# Mutations in a minibinder against a GNAT family acetyltransferase

Target sequence: MWTLREATSADYNGFYHLDQQCFPPGIAYSRADFRAFLSQPHSIALLAEGATGALLGFILAGQRRRGELHYGYVVTIDVAESARRQGVGRALLFAVEKHLREEGLASIRLEVAVDNLAAQQFYEREQYRPIGRIPRYYMDKIDALVLEKSLL

Starting binder sequence: MEAKYQLFIFFNNDDPDSDREYFLSSLEEVEAKLDEYFGGKYEPPELPPTAEAFFLVFDEDGWEVPISR

Backbone model:
């Protein structure tokens, strides 16, 4: 049994350690990155917590304005290996989408590595579609796909 | 004195006590503070940041203000 809750600054160390397990060096975020994400206005951070308080997964998201565009964006979704295939990632994503929709945003975006096929399939099932590509985005080597979902 | 900008400075280390937060009234004050830490050359980070120190600036409504020199 697991539940969702909002993250606080007390959770950032756990986020850092899980992220180190989910992503290679050069993609995984530093501790300062997590402090910065959790300090930003309009940020959204949720986590999934097991019955014993174990961190099963988290999502970091926020809002961006670029000219007249105002959209949500997902920074990352991390799910512990032991908690995969239990719907944790989908639940975290759905909760962020609901929050952003309630705030009136029309869309949500994210980046995913072109060689991360599992994540691409996950987002495709969740109705995200490619809208662009950023060359050499990861480690100055790996392109990112930009994916978008309509929230209305 | 009314703050118009929120400036964060983060150091890429394990110590949250090294983080700095400032509430400033003008872009001139923001730039002066950035000069103290970065010596007159600075730009907002792209994710993921790789620098040993970086900054974020937000206006009073919480939207990022990109500042560079």
């Amino acid at each position: 049994m697991w539940t969702l809750r909002e993250a606080t600054s007390a959770d950032y160390n756990g986020f850092y350690h899980l992220d180190q397990q989910c992503f290679p060096p050069g993609i995984a975020y530093s501790r300062a990155d997590f402090r910065a994400f959790l300090s930003q206005p309009h940020s959204i951070a949720l986590l999934a917590e097991g019955a014993t308080g174990a961190l099963l997964g988290f999502i970091l998201a926020g809002q961006r304005r670029r000219g007249e565009l105002h959209y949500g964006y997902v920074v990352t979704i991390d799910v512990a290996e032991s908690a995969r295939r239990q719907g944790v990632g989908r639940a975290l994503l759905f909760a962020v989408e609901k929050h952003l929709r309630e705030e009136g945003l029309a869309s949500i975006r994210l980046e995913v590595a072109v060689d991360n096929l599992a994540a691409q399939q996950f987002y495709e099932r969740e109705q995200y579609r490619p809208i662009g590509r950023i060359p050499r985005y990861y480690m100055d080597k790996i392109d990112a796909l930009v994916l978008e979902k309509s929230l209305l | 004195m009314e703050a118009k900008y929120q400036l964060f400075i983060f150091f890429n280390n394990d110590d949250p006590d090294s983080d700095r937060e400032y509430f400033l009234s003008s872009l001139e004050e923001v730039e002066a503070k950035l000069d103290e830490y970065f010596g007159g050359k600075y730009e907002p980070p792209e994710l993921p940041p790789t620098a040993e120190a970086f900054f974020l600036v937000f206006d009073e409504d919480g939207w990022e203000v990109p500042i560079s020199r």

The target is a GNAT family acetyltransferase from Acidobacterium capsulatum, or possibly one domain of it, and the binder has 69 residues. The site centers on a target helix running from Arg31 to Ser39. It includes the flanking loops, with Ile27, Tyr29 and Ser30 on one side and Gln40, Pro41 and His42 on the other, and strands bearing Gln63, Arg65 and His70. All structures and binding effects described here are computed predictions, not measurements.

Each design is compared with its parent sequence, the best one up to that point. Mutated positions always belong to the binder.

## Phe11 to Tyr

Bearing the Phe11 to Tyr mutation, the binder is predicted to bind with essentially unchanged strength. This first-strand residue hydrogen bonds to target Arg35 through its backbone, which either side chain allows. Binder Asn13 loses a hydrogen bond to Arg35 and binder Asp19 stops packing against it, at no evident cost. Phe11 is retained.

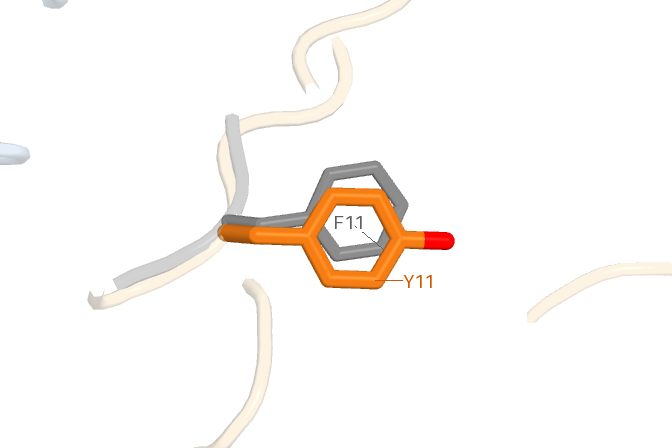
Phe11 to Tyr, with the old side chain in gray and the new one in orange; target residues, blue in other close-ups, are too distant to appear. Only one of the repeated predictions is pictured each time, with dashes for its possible hydrogen bonds; some don't hold up in repeat predictions, and the text doesn't count them.

## Asp61 to Asn

The predicted effect of Asp61 to Asn on binding is neutral. Both residues make a backbone hydrogen bond from this loop to target His42, so the negative charge appears dispensable in this setting. The mutation is not kept.

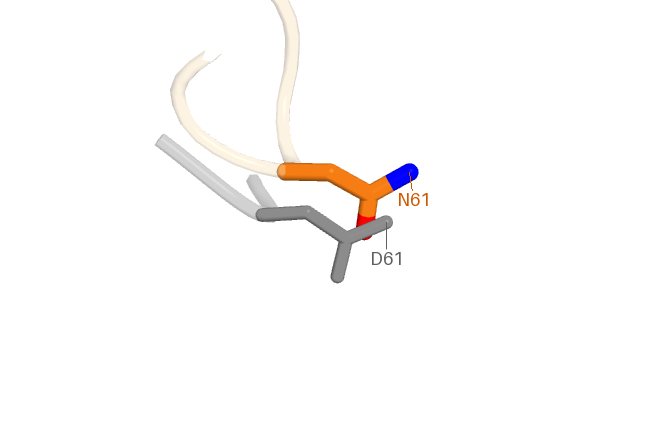
Asp61 to Asn, with no target residue near enough to draw.

## Gly62 to Tyr

For the Gly62 to Tyr variant, the modelled interface is far worse. Gly62 sits in a loop that only grazes target Pro41 and His42, and the variant cannot be placed reliably on the target. There may be no room for a ring, or the loop may need a backbone conformation that glycine adopts most easily. Gly62 stays.

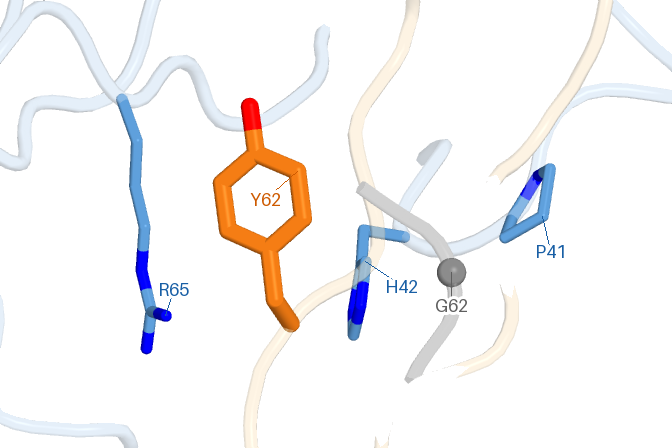
Gly62 to Tyr, overlaid on the parent's pose, with target Pro41, His42 and Arg65.

## Phe54 to Met and Asp61 to Glu

Owing to Phe54 to Met together with Asp61 to Glu, the complex is predicted to weaken. In the parent sequence, Phe54 on the third strand covers target Ala32 and Ala36, while the Asp61 backbone bonds to target His42. The variant has no dependable binding mode. Flexible methionine may cover the alanines less well than a flat ring, but the two mutations cannot be separated here, and both are dropped.

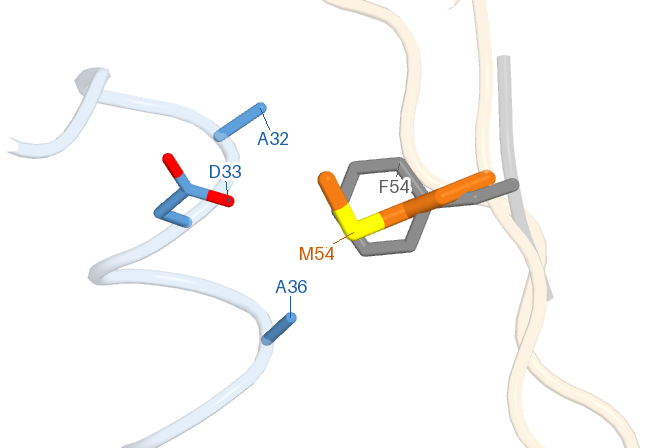
Phe54 to Met, with target Ala32, Asp33 and Ala36.

## Phe54 to Gln

For Phe54 to Gln, the computed change in binding is a large decrease, and the binder's placement becomes uncertain. The small side chains of target Ala32 and Ala36 leave a nonpolar patch on the helix where a phenyl ring can rest. Glutamine probably offers too little nonpolar surface and would bury an amide with few partners. Phe54 is retained.

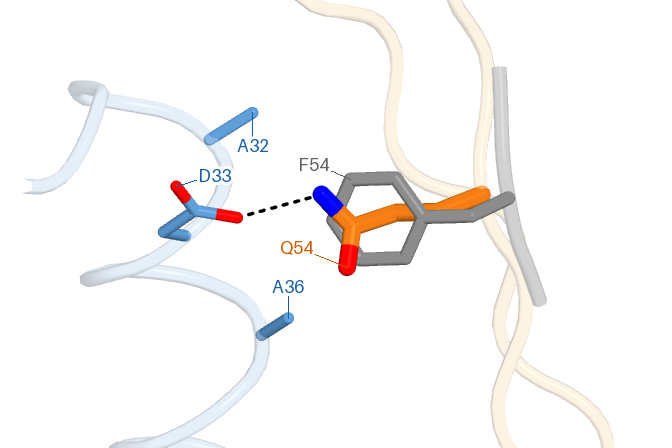
Phe54 to Gln, with target Ala32, Asp33 and Ala36.

## Phe58 to Pro

Relative to the parent sequence, the predicted outcome of Phe58 to Pro is a large loss. Phe58 lies on the third strand against target Gln40 and Pro41, and no trustworthy complex emerges for the variant. Proline removes both the aromatic ring and a backbone NH, so it may disturb the strand as well as the contact. It is discarded.

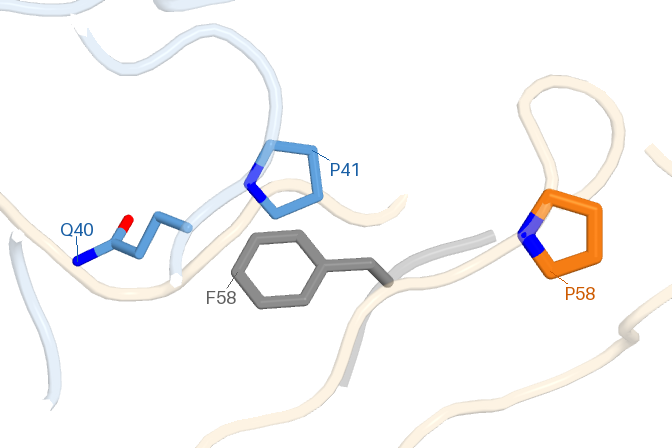
Phe58 to Pro, overlaid on the parent's pose, with target Gln40 and Pro41.

## Phe10 to Glu

With Phe10 changed to Glu, the binder is expected to bind much less strongly. Phe10, on the first strand, rests against target Arg35 and Ala36, whereas the variant has no well-defined position on the target. Although glutamate could in principle pair with the arginine, the result suggests that covering the alanine and the arginine's aliphatic stem matters more. Phe10 stays.

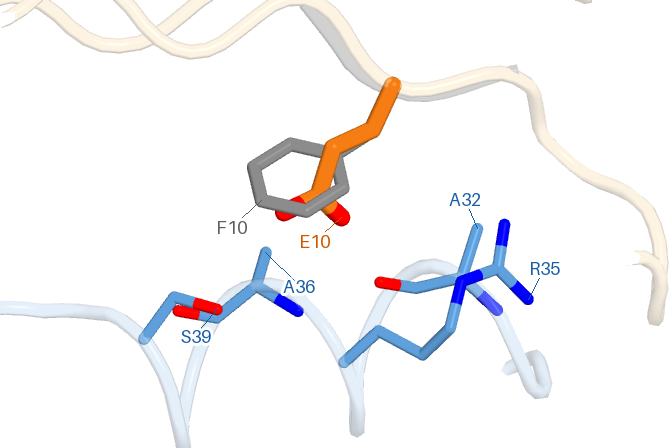
Phe10 to Glu, overlaid on the parent's pose, with target Ala32, Arg35, Ala36 and Ser39.

## Trp63 to Phe

The effect of Trp63 to Phe on predicted binding is favorable. This loop tryptophan lies against target His42, Gln63, Arg65 and His70, and phenylalanine keeps all but Gln63. Elsewhere, binder Pro16 comes to touch target Arg35, and binder Asn12 loses its hydrogen bond to target Ser30. The smaller ring may settle more easily among these polar side chains, although the contacts give no clear reason. Phe63 enters the parent sequence.

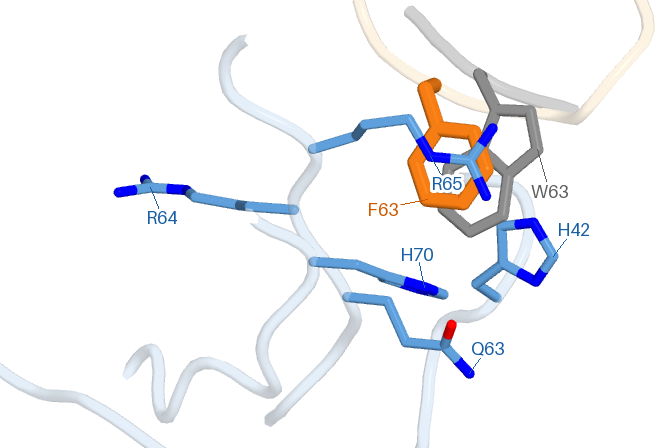
Trp63 to Phe, with target His42, Gln63, Arg64, Arg65 and His70.

## Phe58 to Tyr

For the Phe58 to Tyr variant, the interface is predicted to bind about as well as before. The ring still meets target Gln40 and Pro41, and tyrosine adds a hydrogen bond to Gln40. That bond may simply replace others made with water, leaving little net benefit. The parent sequence is unchanged.

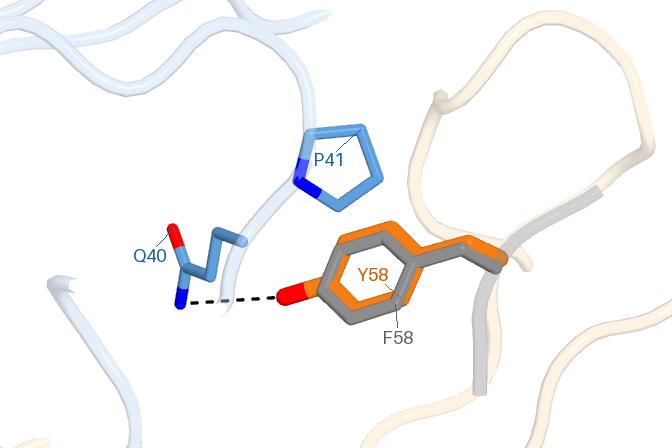
Phe58 to Tyr, with target Gln40 and Pro41.

## Pro49 to Ser

Owing to Pro49 to Ser, the modelled complex strengthens. In the current parent sequence this loop proline has no persistent target contact, whereas serine makes a backbone hydrogen bond to target Asp33. Binder Leu47 also gains packing against target Asp33 and Phe37, and binder Asn12 recovers its bond to target Ser30. Replacing proline frees a backbone NH and relaxes the chain, which plausibly lets the loop fit the helix. Ser49 is carried forward with Phe63.

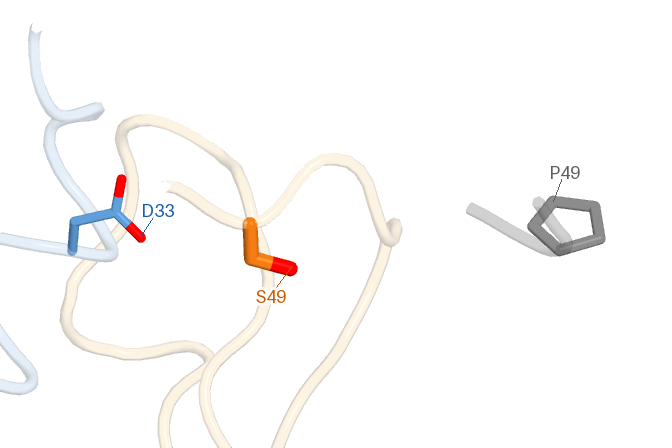
Pro49 to Ser, with the old binder overlaid on the new pose beside target Asp33.

## Phe11 to Tyr in the Ser49, Phe63 background

The computed change in binding for Phe11 to Tyr is again negligible. The backbone hydrogen bond to target Arg35 persists, and the added hydroxyl finds no target partner. Phe11 stays.

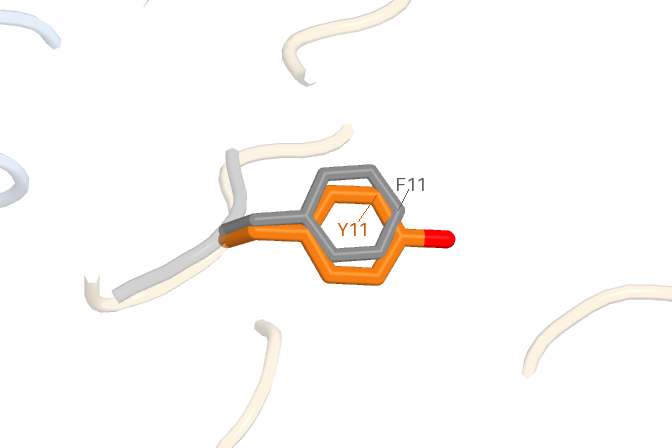
Phe11 to Tyr, with no target residue within drawing range.

## Gln6 to Phe

Against the parent sequence, the predicted outcome of Gln6 to Phe is a loss. Gln6, on the first strand, just brushes target Pro41. Phenylalanine forms no lasting contact, and nearby binder Phe8 loses its packing against target Ser39. The added bulk may unsettle this edge of the interface, and the mutation is dropped.

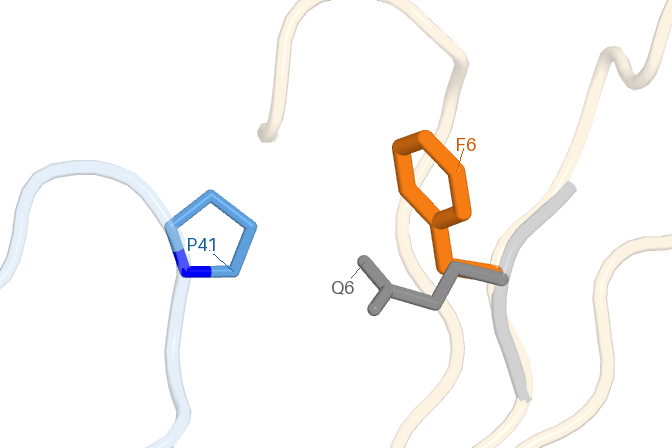
Gln6 to Phe, with target Pro41.

## Pro48 to Arg and Asp59 to Gln

Bearing Pro48 to Arg and Asp59 to Gln, the binder is predicted to bind far less strongly. Pro48, in a loop, sits against target Ile27 and Tyr29, nonpolar surfaces that suit its ring. Arginine only skims target Asp33, and binder Leu47 loses contact with target Asp33 and Phe37. Loop position 59 has no stable target contact before or after. The contacts thus point toward position 48, but neither mutation is tested alone, and neither is kept.

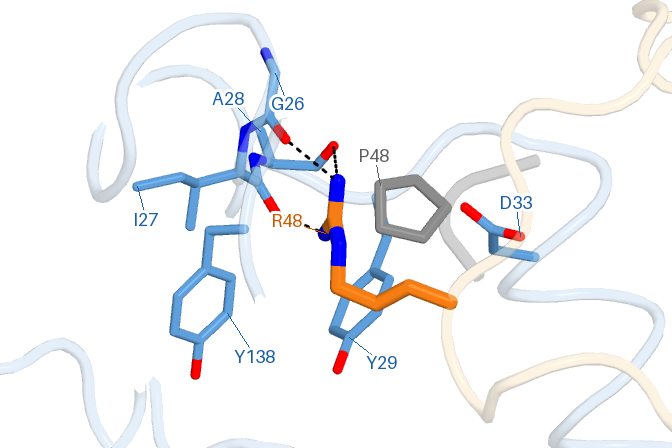
Pro48 to Arg, with target residues including Ile27, Tyr29 and Asp33.

## Phe58 to Tyr in the Ser49, Phe63 background

The modelled effect of Phe58 to Tyr on binding is once more neutral. Packing against target Gln40 and Pro41 remains, this time without the hydrogen bond, and binder Leu56 loses contact with Gln40. Either aromatic ring appears adequate, and the parent sequence stands.

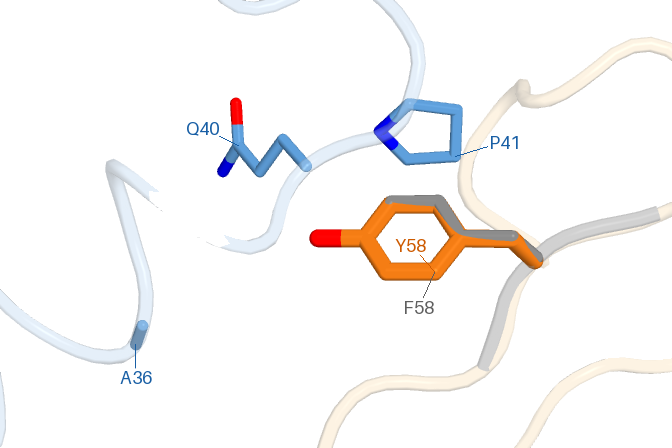
Phe58 to Tyr, with target Ala36, Gln40 and Pro41.

## Glu31 to Arg

For the Glu31 to Arg variant, predicted binding is much the same. Neither residue at this position in the binder's helix engages the target consistently, which probably explains why charge reversal is tolerated. Glu31 is retained.

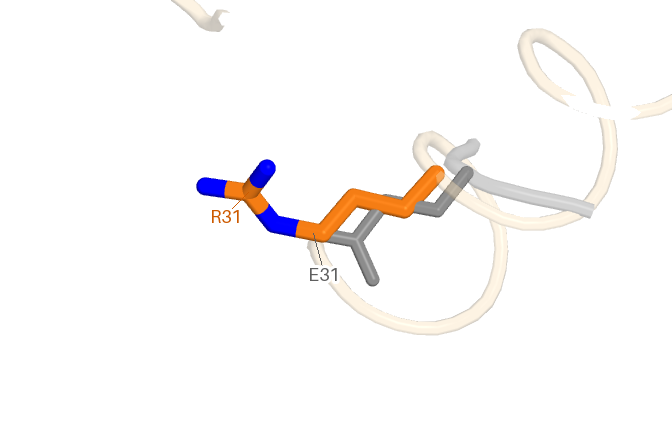
Glu31 to Arg, with no target residue close enough to show.

## Leu56 to Phe and Phe58 to Tyr

Owing to Leu56 to Phe combined with Phe58 to Tyr, the complex is predicted to strengthen. On the third strand, Leu56 touches target Ala36 and Gln40, whereas Phe56 rests on Ala36 alone. Tyr58 keeps the contacts with target Gln40 and Pro41. Because Tyr58 by itself is neutral in the same parent sequence, the gain seems to need Phe56, either alone or in concert with Tyr58. A flat ring may cover the alanine better than branched leucine does. Both mutations are carried forward.

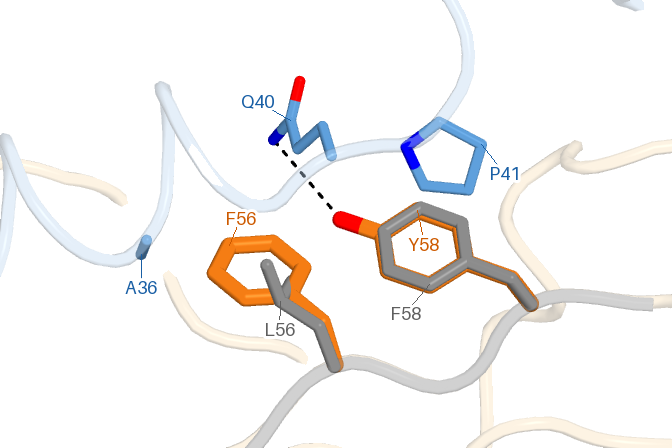
Leu56 to Phe and Phe58 to Tyr, with target Ala36, Gln40 and Pro41.

## Phe11 to Tyr and Phe23 to Leu

For Phe11 to Tyr with Phe23 to Leu, there is no appreciable change in computed binding. Position 11 keeps its backbone bond to target Arg35, and position 23, on the second strand, makes no sustained target contact with either side chain. Neither mutation is adopted.

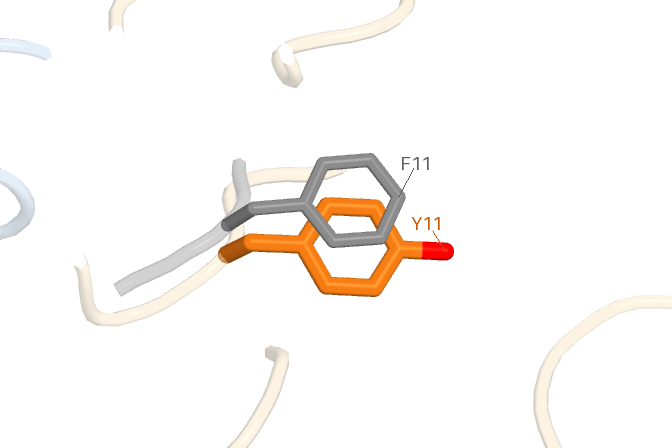
Phe11 to Tyr, with no target residue near enough to appear.

## The final design and what the target favors

Best sequence overall: MEAKYQLFIFFNNDDPDSDREYFLSSLEEVEAKLDEYFGGKYEPPELPSTAEAFFFVYDEDGFEVPISR

This design carries Pro49 to Ser, Leu56 to Phe, Phe58 to Tyr and Trp63 to Phe. It is predicted to bind far better than the starting sequence, and its interface is modelled with confidence.

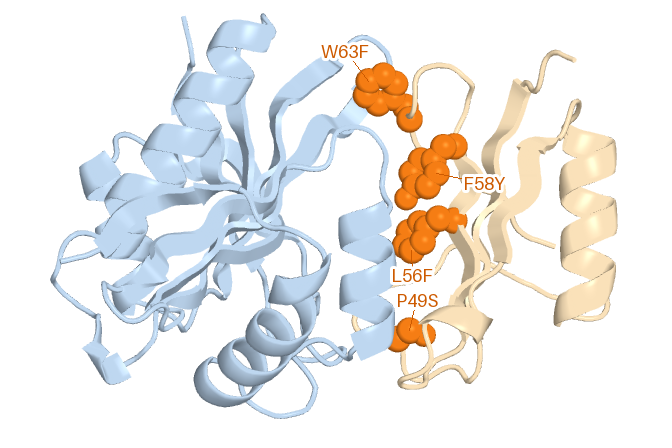
The final complex, with the target in pale blue, the binder in pale orange and side chains that differ from the start as orange spheres.

The predictions favor aromatic rings on the binder's strands, laid over the target helix: Phe10 on Arg35 and Ala36, Phe54 on Ala32 and Ala36, Phe56 on Ala36, and Phe8 on Ser39. Binder position 58 accepts Phe or Tyr against target Gln40 and Pro41, although Phe56 is modelled only with Tyr. At binder position 63, Phe is preferred to Trp beside target His42, Arg65 and His70.

Around this core, the favored design sets binder Leu47 and Pro48 against the target patch formed by Ile27, Tyr29 and Phe37, with binder Ser49 bonding through its backbone to target Asp33. Binder Phe11, Asn12 and Asn13 supply hydrogen bonds to target Ser30 or Arg35. Binder Asp14, Asp19 and Asp61 form salt bridges with target Arg31, Arg35 and Arg65, respectively, though no design isolates the value of these bridges.

The predictions argue against polar replacements such as Glu at binder position 10 or Gln at 54, proline at 58, and bulky rings at 6 or 62. They also disfavor Arg48 combined with Gln59. The changes tried at binder positions 11, 23 and 31, whose side chains make no lasting target contact, offer no predicted advantage.